Q: The target is an (Fe-S)-binding protein from a Candidatus Verstraetearchaeota archaeon.

Target sequence: MSLREMSKEKIYRDSRKCIRCGYCVYVCPSWIAHGRREPYSPRARSILAALALENPGDTELLLMSLDTIYSCNTCKRCYLECPTGVNVADMVIYVRHFLVNALAEKGKL

Starting binder: QYYSYEELSEKLYEMALRLIKEYGMSPAEVARMFNNISDEIYDKEEDEDLNSYYQYSFNLAILRLIKKYN

Computed backbone of the complex, before any changes:
């Protein structure tokens, strides 16, 4: 049985928990692999996950978020470091399904 | 596991195109299917490095697919 309990409401709550400490960023292998650029960081993923869900009609935002959301390899290293317990891996898994479905509805898939 | 991440992603993308062009699946159906496979690997694979290898491979293929058809 999957223990993943992610929802739009939980993503909204969890994205607000970020205290902007940066601990998650330095351990993210994808951030390192993408030249240490902020859009490829765990905290950027949590922010964009919430923004995409809040703005389902904003096709440009949804398209822009793809690189950030799909840059996560779900290793959970950031989760281990997060002092407020934000599980970015579970967020991106939820949001990836939302993104595919929303883009398909808009005729972009 | 002889493929690099990039090589596996290329194979997955080629499979995605074949599923669409030859087997009549929509791009959205393939993207959902690949997302579902990635989720199953995440849920079941205890080796974090092996999970990351598969996730990166699928993610690159999925991104490329979405960008092609958007």
């Amino acid at each position: 049985m999957s223990l993943r309990e992610m929802s739009k409401e939980k993503i909204y709550r969890d994205s607000r928990k970020c205290i902007r400490c940066g601990y998650c960023v330095y351990v993210c292998p994808s951030w390192i692999a993408h030249g240490r650029r902020e859009p490829y960081s765990p905290r950027a993923r949590s922010i964009l996950a919430a923004l995409a869900l809040e703005n389902p009609g904003d096709t440009e935002l949804l398209l822009m978020s793809l690189d950030t959301i799909y840059s996560c390899n779900t290793c959970k290293r950031c989760y281990l470091e997060c002092p407020t317990g934000v599980n970015v891996a579970d967020m991106v898994i939820y949001v990836r399904h939302f993104l595919v479905n929303a883009l398909a509805e808009k005729g972009k898939l | 596991q002889y493929y690099s991440y990039e090589e596996l992603s290329e194979k997955l993308y080629e499979m995605a195109l074949r599923l669409i062009k030859e087997y009549g699946m929509s791009p959205a159906e393939v993207a959902r299917m690949f997302n579902n496979i990635s989720d199953e690997i995440y849920d079941k694979e205890e080796d974090e490095d092996l999970n990351s290898y598969y996730q990166y491979s699928f993610n690159l293929a999925i991104l490329r697919l979405i960008k092609k058809y958007n």

A: All structures and outcomes here are computed, not measured, with binding changes reflecting how a prediction model rates each variant's interface.

Q: The first candidate is N51D. Binder N51 hydrogen-bonds to target T74 and the backbone of N73 and T74. What happens?

A: It ranks worse. D51 holds no steady contact, probably because aspartate cannot donate hydrogen bonds to backbone carbonyls as an amide can.

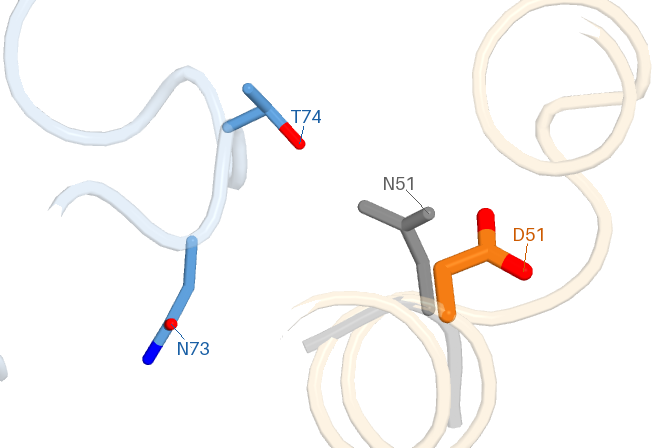
N51D near target N73 and T74, with the old side chain gray, the new one orange and target residues blue. Each close-up shows one of several predicted models, with close polar atoms joined by dashes; a bond that most other predictions lack is treated as absent in the text.

Q: What about Y69I? Binder Y69 only grazes target K108 and L109.

A: The predicted effect is negative. Isoleucine grazes the same pair, so the contacts don't explain the drop.

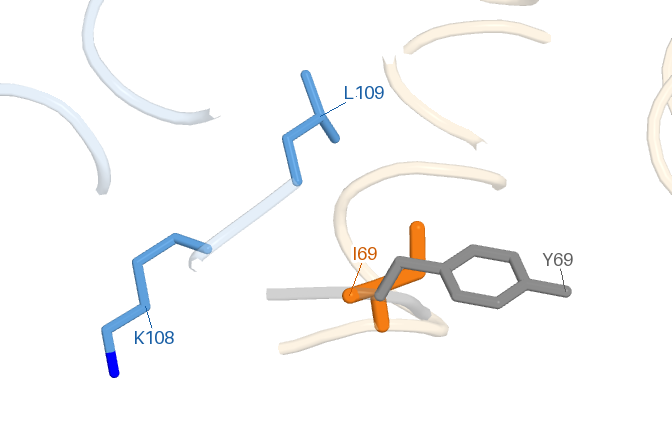
Y69I near target K108 and L109.

Q: And A28L, where the binder's alanine rests against target L109?

A: This ranks worse. Leucine meets target V100 and A104 instead of L109, and may be too bulky here.

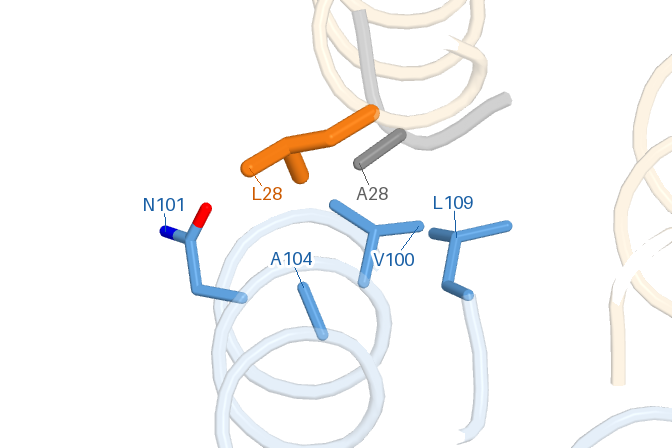
A28L near target V100, A104 and L109.

Q: In D49Q+L63M, binder D49 starts in a salt bridge with target R77, and binder L63 against target L66 and D67.

A: The ranking is about unchanged, so the starting design stays. Q49 loses the bridge, M63 adds target Y70, and binder K67 loses its bridge to target D67. Gains and losses may cancel.

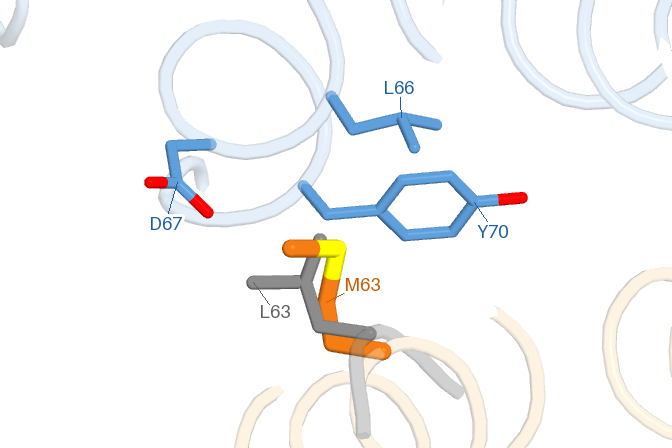
L63M near target L66, D67 and Y70.

Q: How about N35T+D43H? Binder N35 hydrogen-bonds to target Y70 and touches H97, while binder D43 pairs with target R4.

A: The predicted effect is positive, making this the running best. T35 lies against target R96 and H97, H43 brushes I93, and binder A31 and D39 gain contact with target L109 and I93, respectively. Closer packing may outweigh the lost polar bonds, but neither substitution can be credited alone.

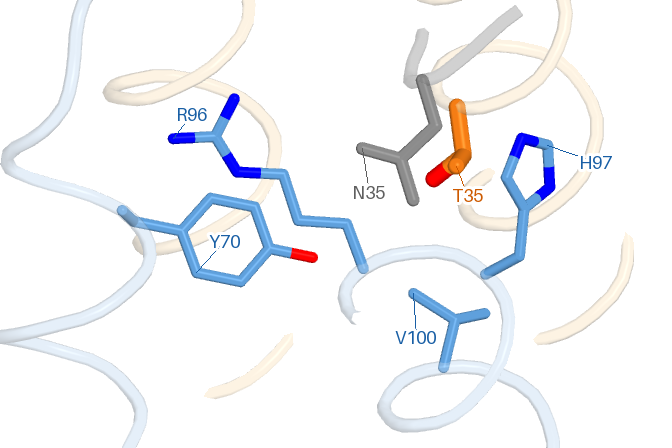
N35T near target Y70, R96, H97 and V100.

Q: Next is N36K. Binder N36 has only slight contact with target H97.

A: It ranks better and is carried forward. Lysine is just as peripheral, so contacts offer no explanation, though its greater helix propensity could help.

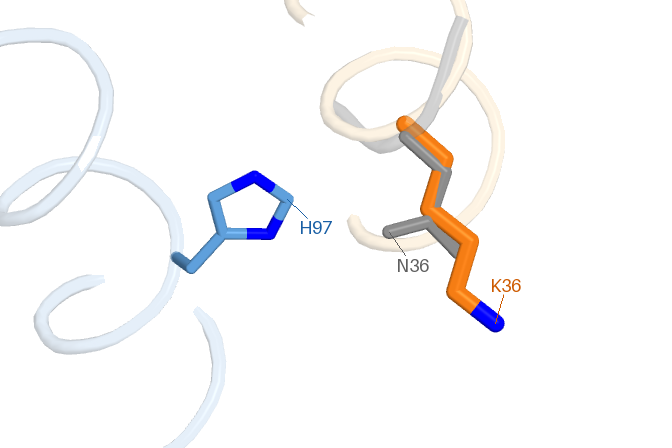
N36K near target H97.

Q: What does E29Q+L63M do? Binder E29 has no steady partner, and binder L63 now touches target L66 and Y70.

A: The pair ranks better and joins the running best. Q29 stays free, while M63 also reaches target D67, which loses its bridge to binder K67. Flexible methionine may fit well, but its earlier pairing was neutral, and removing the charge at 29 could contribute.

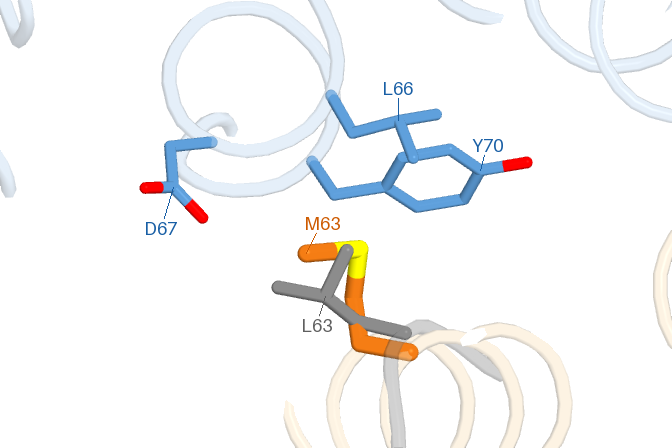
L63M near target L66, D67 and Y70.

Q: Consider A28V+Y42F. Binder A28 now skims target V100, A104 and L109. Binder Y42 sits among target T74, K76, A89, D90 and I93, hydrogen-bonding to D90.

A: The predicted effect is strongly negative, and the model cannot place the binder with confidence. Phenylalanine lacks the hydroxyl for bonding to D90, and valine adds bulk where leucine fared poorly. Either could be responsible.

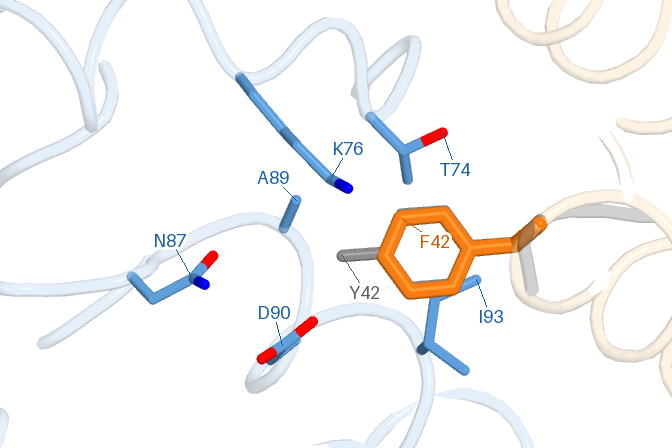
Y42F near target T74, A89, D90 and I93.

Q: And D39W? Binder D39 touches target I93 and hydrogen-bonds to H97.

A: It ranks far worse. Tryptophan lies against target L3, I93 and Y94 but gives up H97. A small polar group apparently suits this spot better than a large ring.

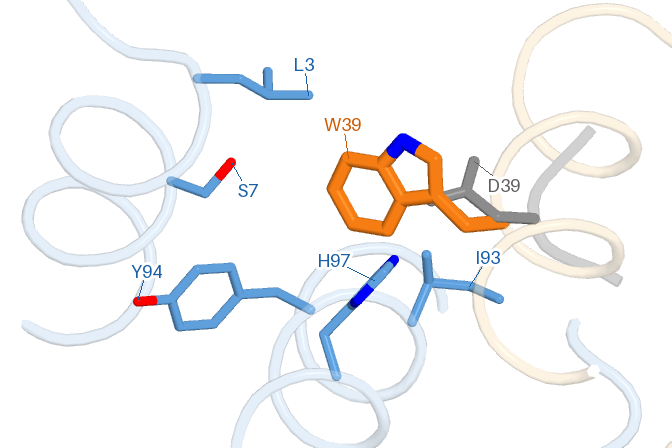
D39W near target L3, I93, Y94 and H97.

Q: In Q55E+M63S, binder Q55 begins against target N73 and T74, and binder M63 against target L66, D67 and Y70.

A: The predicted effect is large and negative. E55 bonds to target T74 and forms a salt bridge with R96, but binder N51 loses its bonds to T74, and S63 keeps only Y70. The new bridge probably cannot repay those losses.

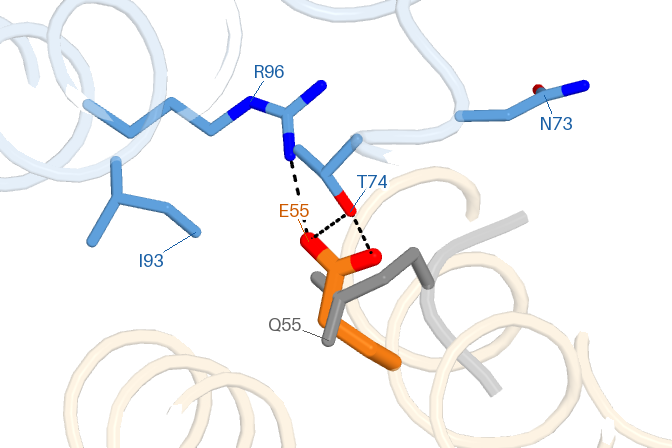
Q55E near target N73, T74 and R96.

Q: What about A28K, replacing the binder alanine that skims target V100, A104 and L109?

A: It ranks worse. Lysine touches only target A104. Together with leucine's result, this suggests the position prefers a small residue.

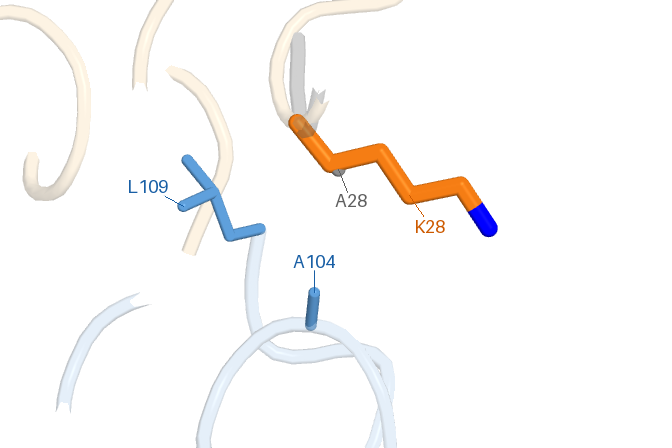
A28K near target A104 and L109.

Q: Take D39Y+I66L. Binder D39 contacts target I93 and H97, and binder I66 contacts target L66 and L109.

A: This candidate ranks much worse. Y39 keeps both neighbours but not the hydrogen bond to H97, and the new leucine retains only L109. The lost bond echoes D39W, though both substitutions may cost something.

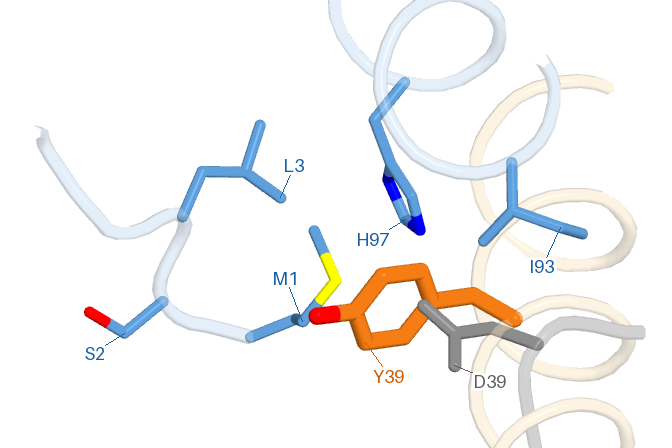
D39Y near target L3, I93 and H97.

Q: How does Y42K+E48S fare? Binder Y42 is nestled by target D90 and I93, while binder E48 brushes target C75 and K76.

A: The predicted effect is sharply negative. K42 touches only target T74, S48 has no steady partner, and binder N51 loses its T74 bonds. Losing the ring and hydroxyl is the likelier cause, though it isn't isolated.

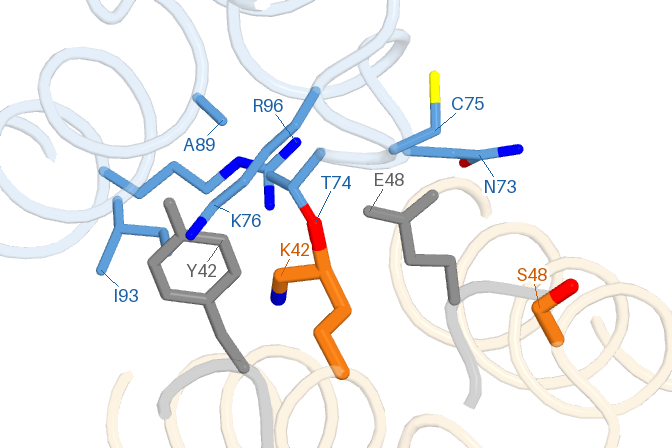
Y42K+E48S near target T74, C75, K76 and I93.

Q: And P27Q+Q55M? Binder P27 lightly touches target L109, and binder Q55 lies on target N73 and T74.

A: It ranks far worse, although Q27 settles against L109 and M55 adds target I93. Binder A31 leaves target V100 and binder N51 loses its bond to the T74 backbone, which may outweigh the additions.

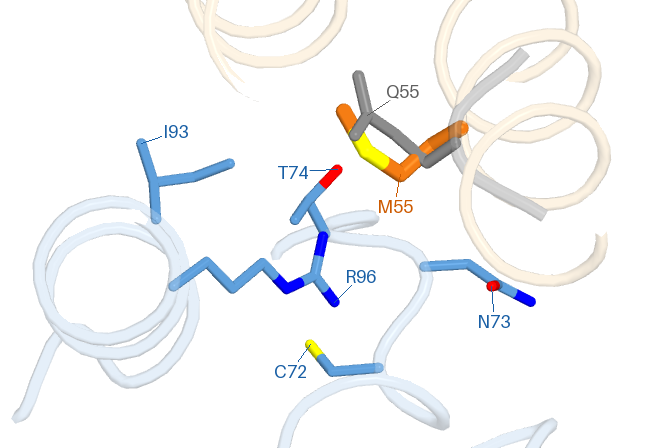
Q55M near target N73, T74 and I93.

Q: What of T35N+M63R? Binder T35 rests on target R96 and H97, and binder M63 on target L66, D67 and Y70.

A: The predicted effect is strongly negative. N35 bonds to target Y70 and R63 pairs with target D67, but the binder shifts, breaking its bonds from D39 to H97 and from Y42 to the D90 backbone. The new polar pairs seem to come at the expense of the overall fit.

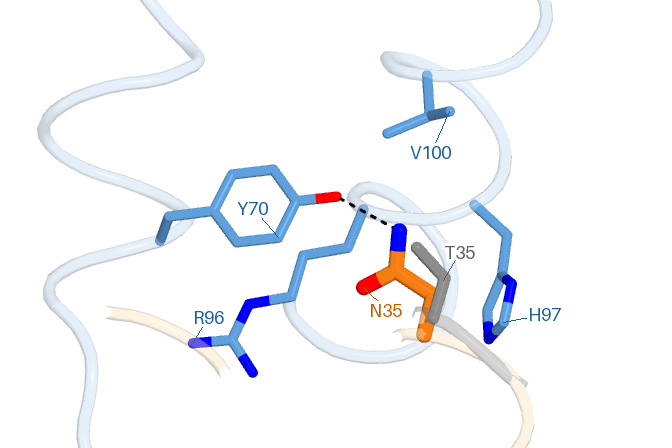
T35N near target Y70, R96 and H97.

Q: What does P27Q do alone, given the binder proline's faint contact with target L109?

A: It ranks far worse, so it could account for the drop with P27Q+Q55M. Glutamine only grazes L109, and binder A31 again leaves target V100. Proline may set the start of the binder's second helix, positioning A31.

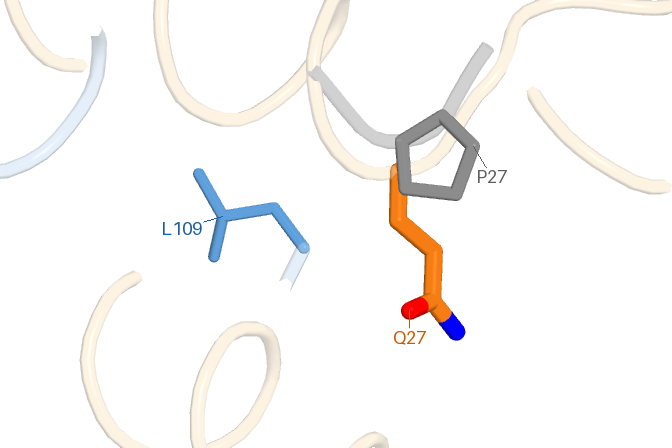
P27Q near target L109.

Q: And M63W, replacing the binder methionine that spans target L66, D67 and Y70?

A: The predicted effect is negative. Tryptophan hydrogen-bonds to D67 but loses the packing on all three, perhaps because its rigid ring cannot follow that surface.

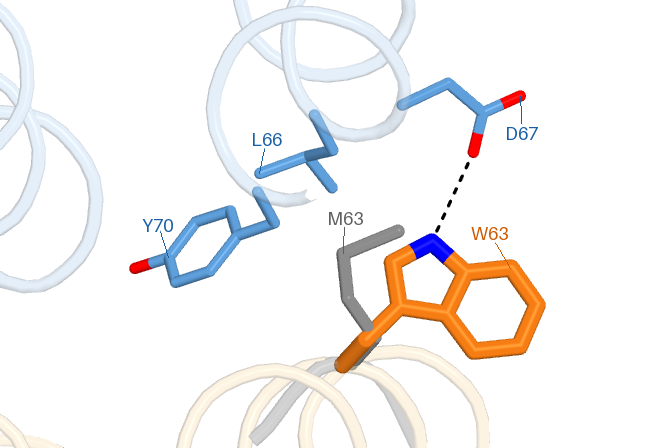
M63W near target L66, D67 and Y70.

Q: Which design is best overall?

A: The one carrying E29Q+N35T+N36K+D43H+L63M, which ranks far better than the start and has a confidently predicted interface.

Final binder: QYYSYEELSEKLYEMALRLIKEYGMSPAQVARMFTKISDEIYHKEEDEDLNSYYQYSFNLAIMRLIKKYN

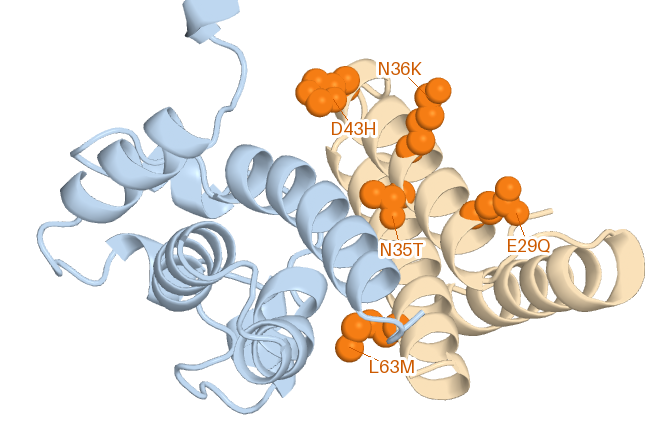
The final complex, with the target pale blue, the binder pale orange and side chains that differ from the start as orange spheres.

Q: What does this target want from a binder?

A: The predictions favor two helices combining close packing with well-placed hydrogen bonds. On the binder's second helix, that means proline at 27, alanine at 28 and a compact A31 against target V100 and L109. It also means a small polar D39 bonding to target H97, and tyrosine at 42 to pack on target I93 and bond to D90, although Y42 is only ever changed in pairs.

On the third helix, the predictions favor an amide at 51 for target T74. The best design also uses binder Q55, Y56 and N59 around target N73, and hydrophobic I62, M63 and I66 over target L66, Y70 and L109. Binder K36 helps without a clear contact, while Q29, T35, H43 and M63 have support only in combination.

The predictions argue against larger residues at 28, aromatic rings at 39, aspartate at 51, tryptophan at 63, isoleucine at 69 and glutamine at 27. They also discourage adding a salt bridge at the expense of existing packing and hydrogen bonds.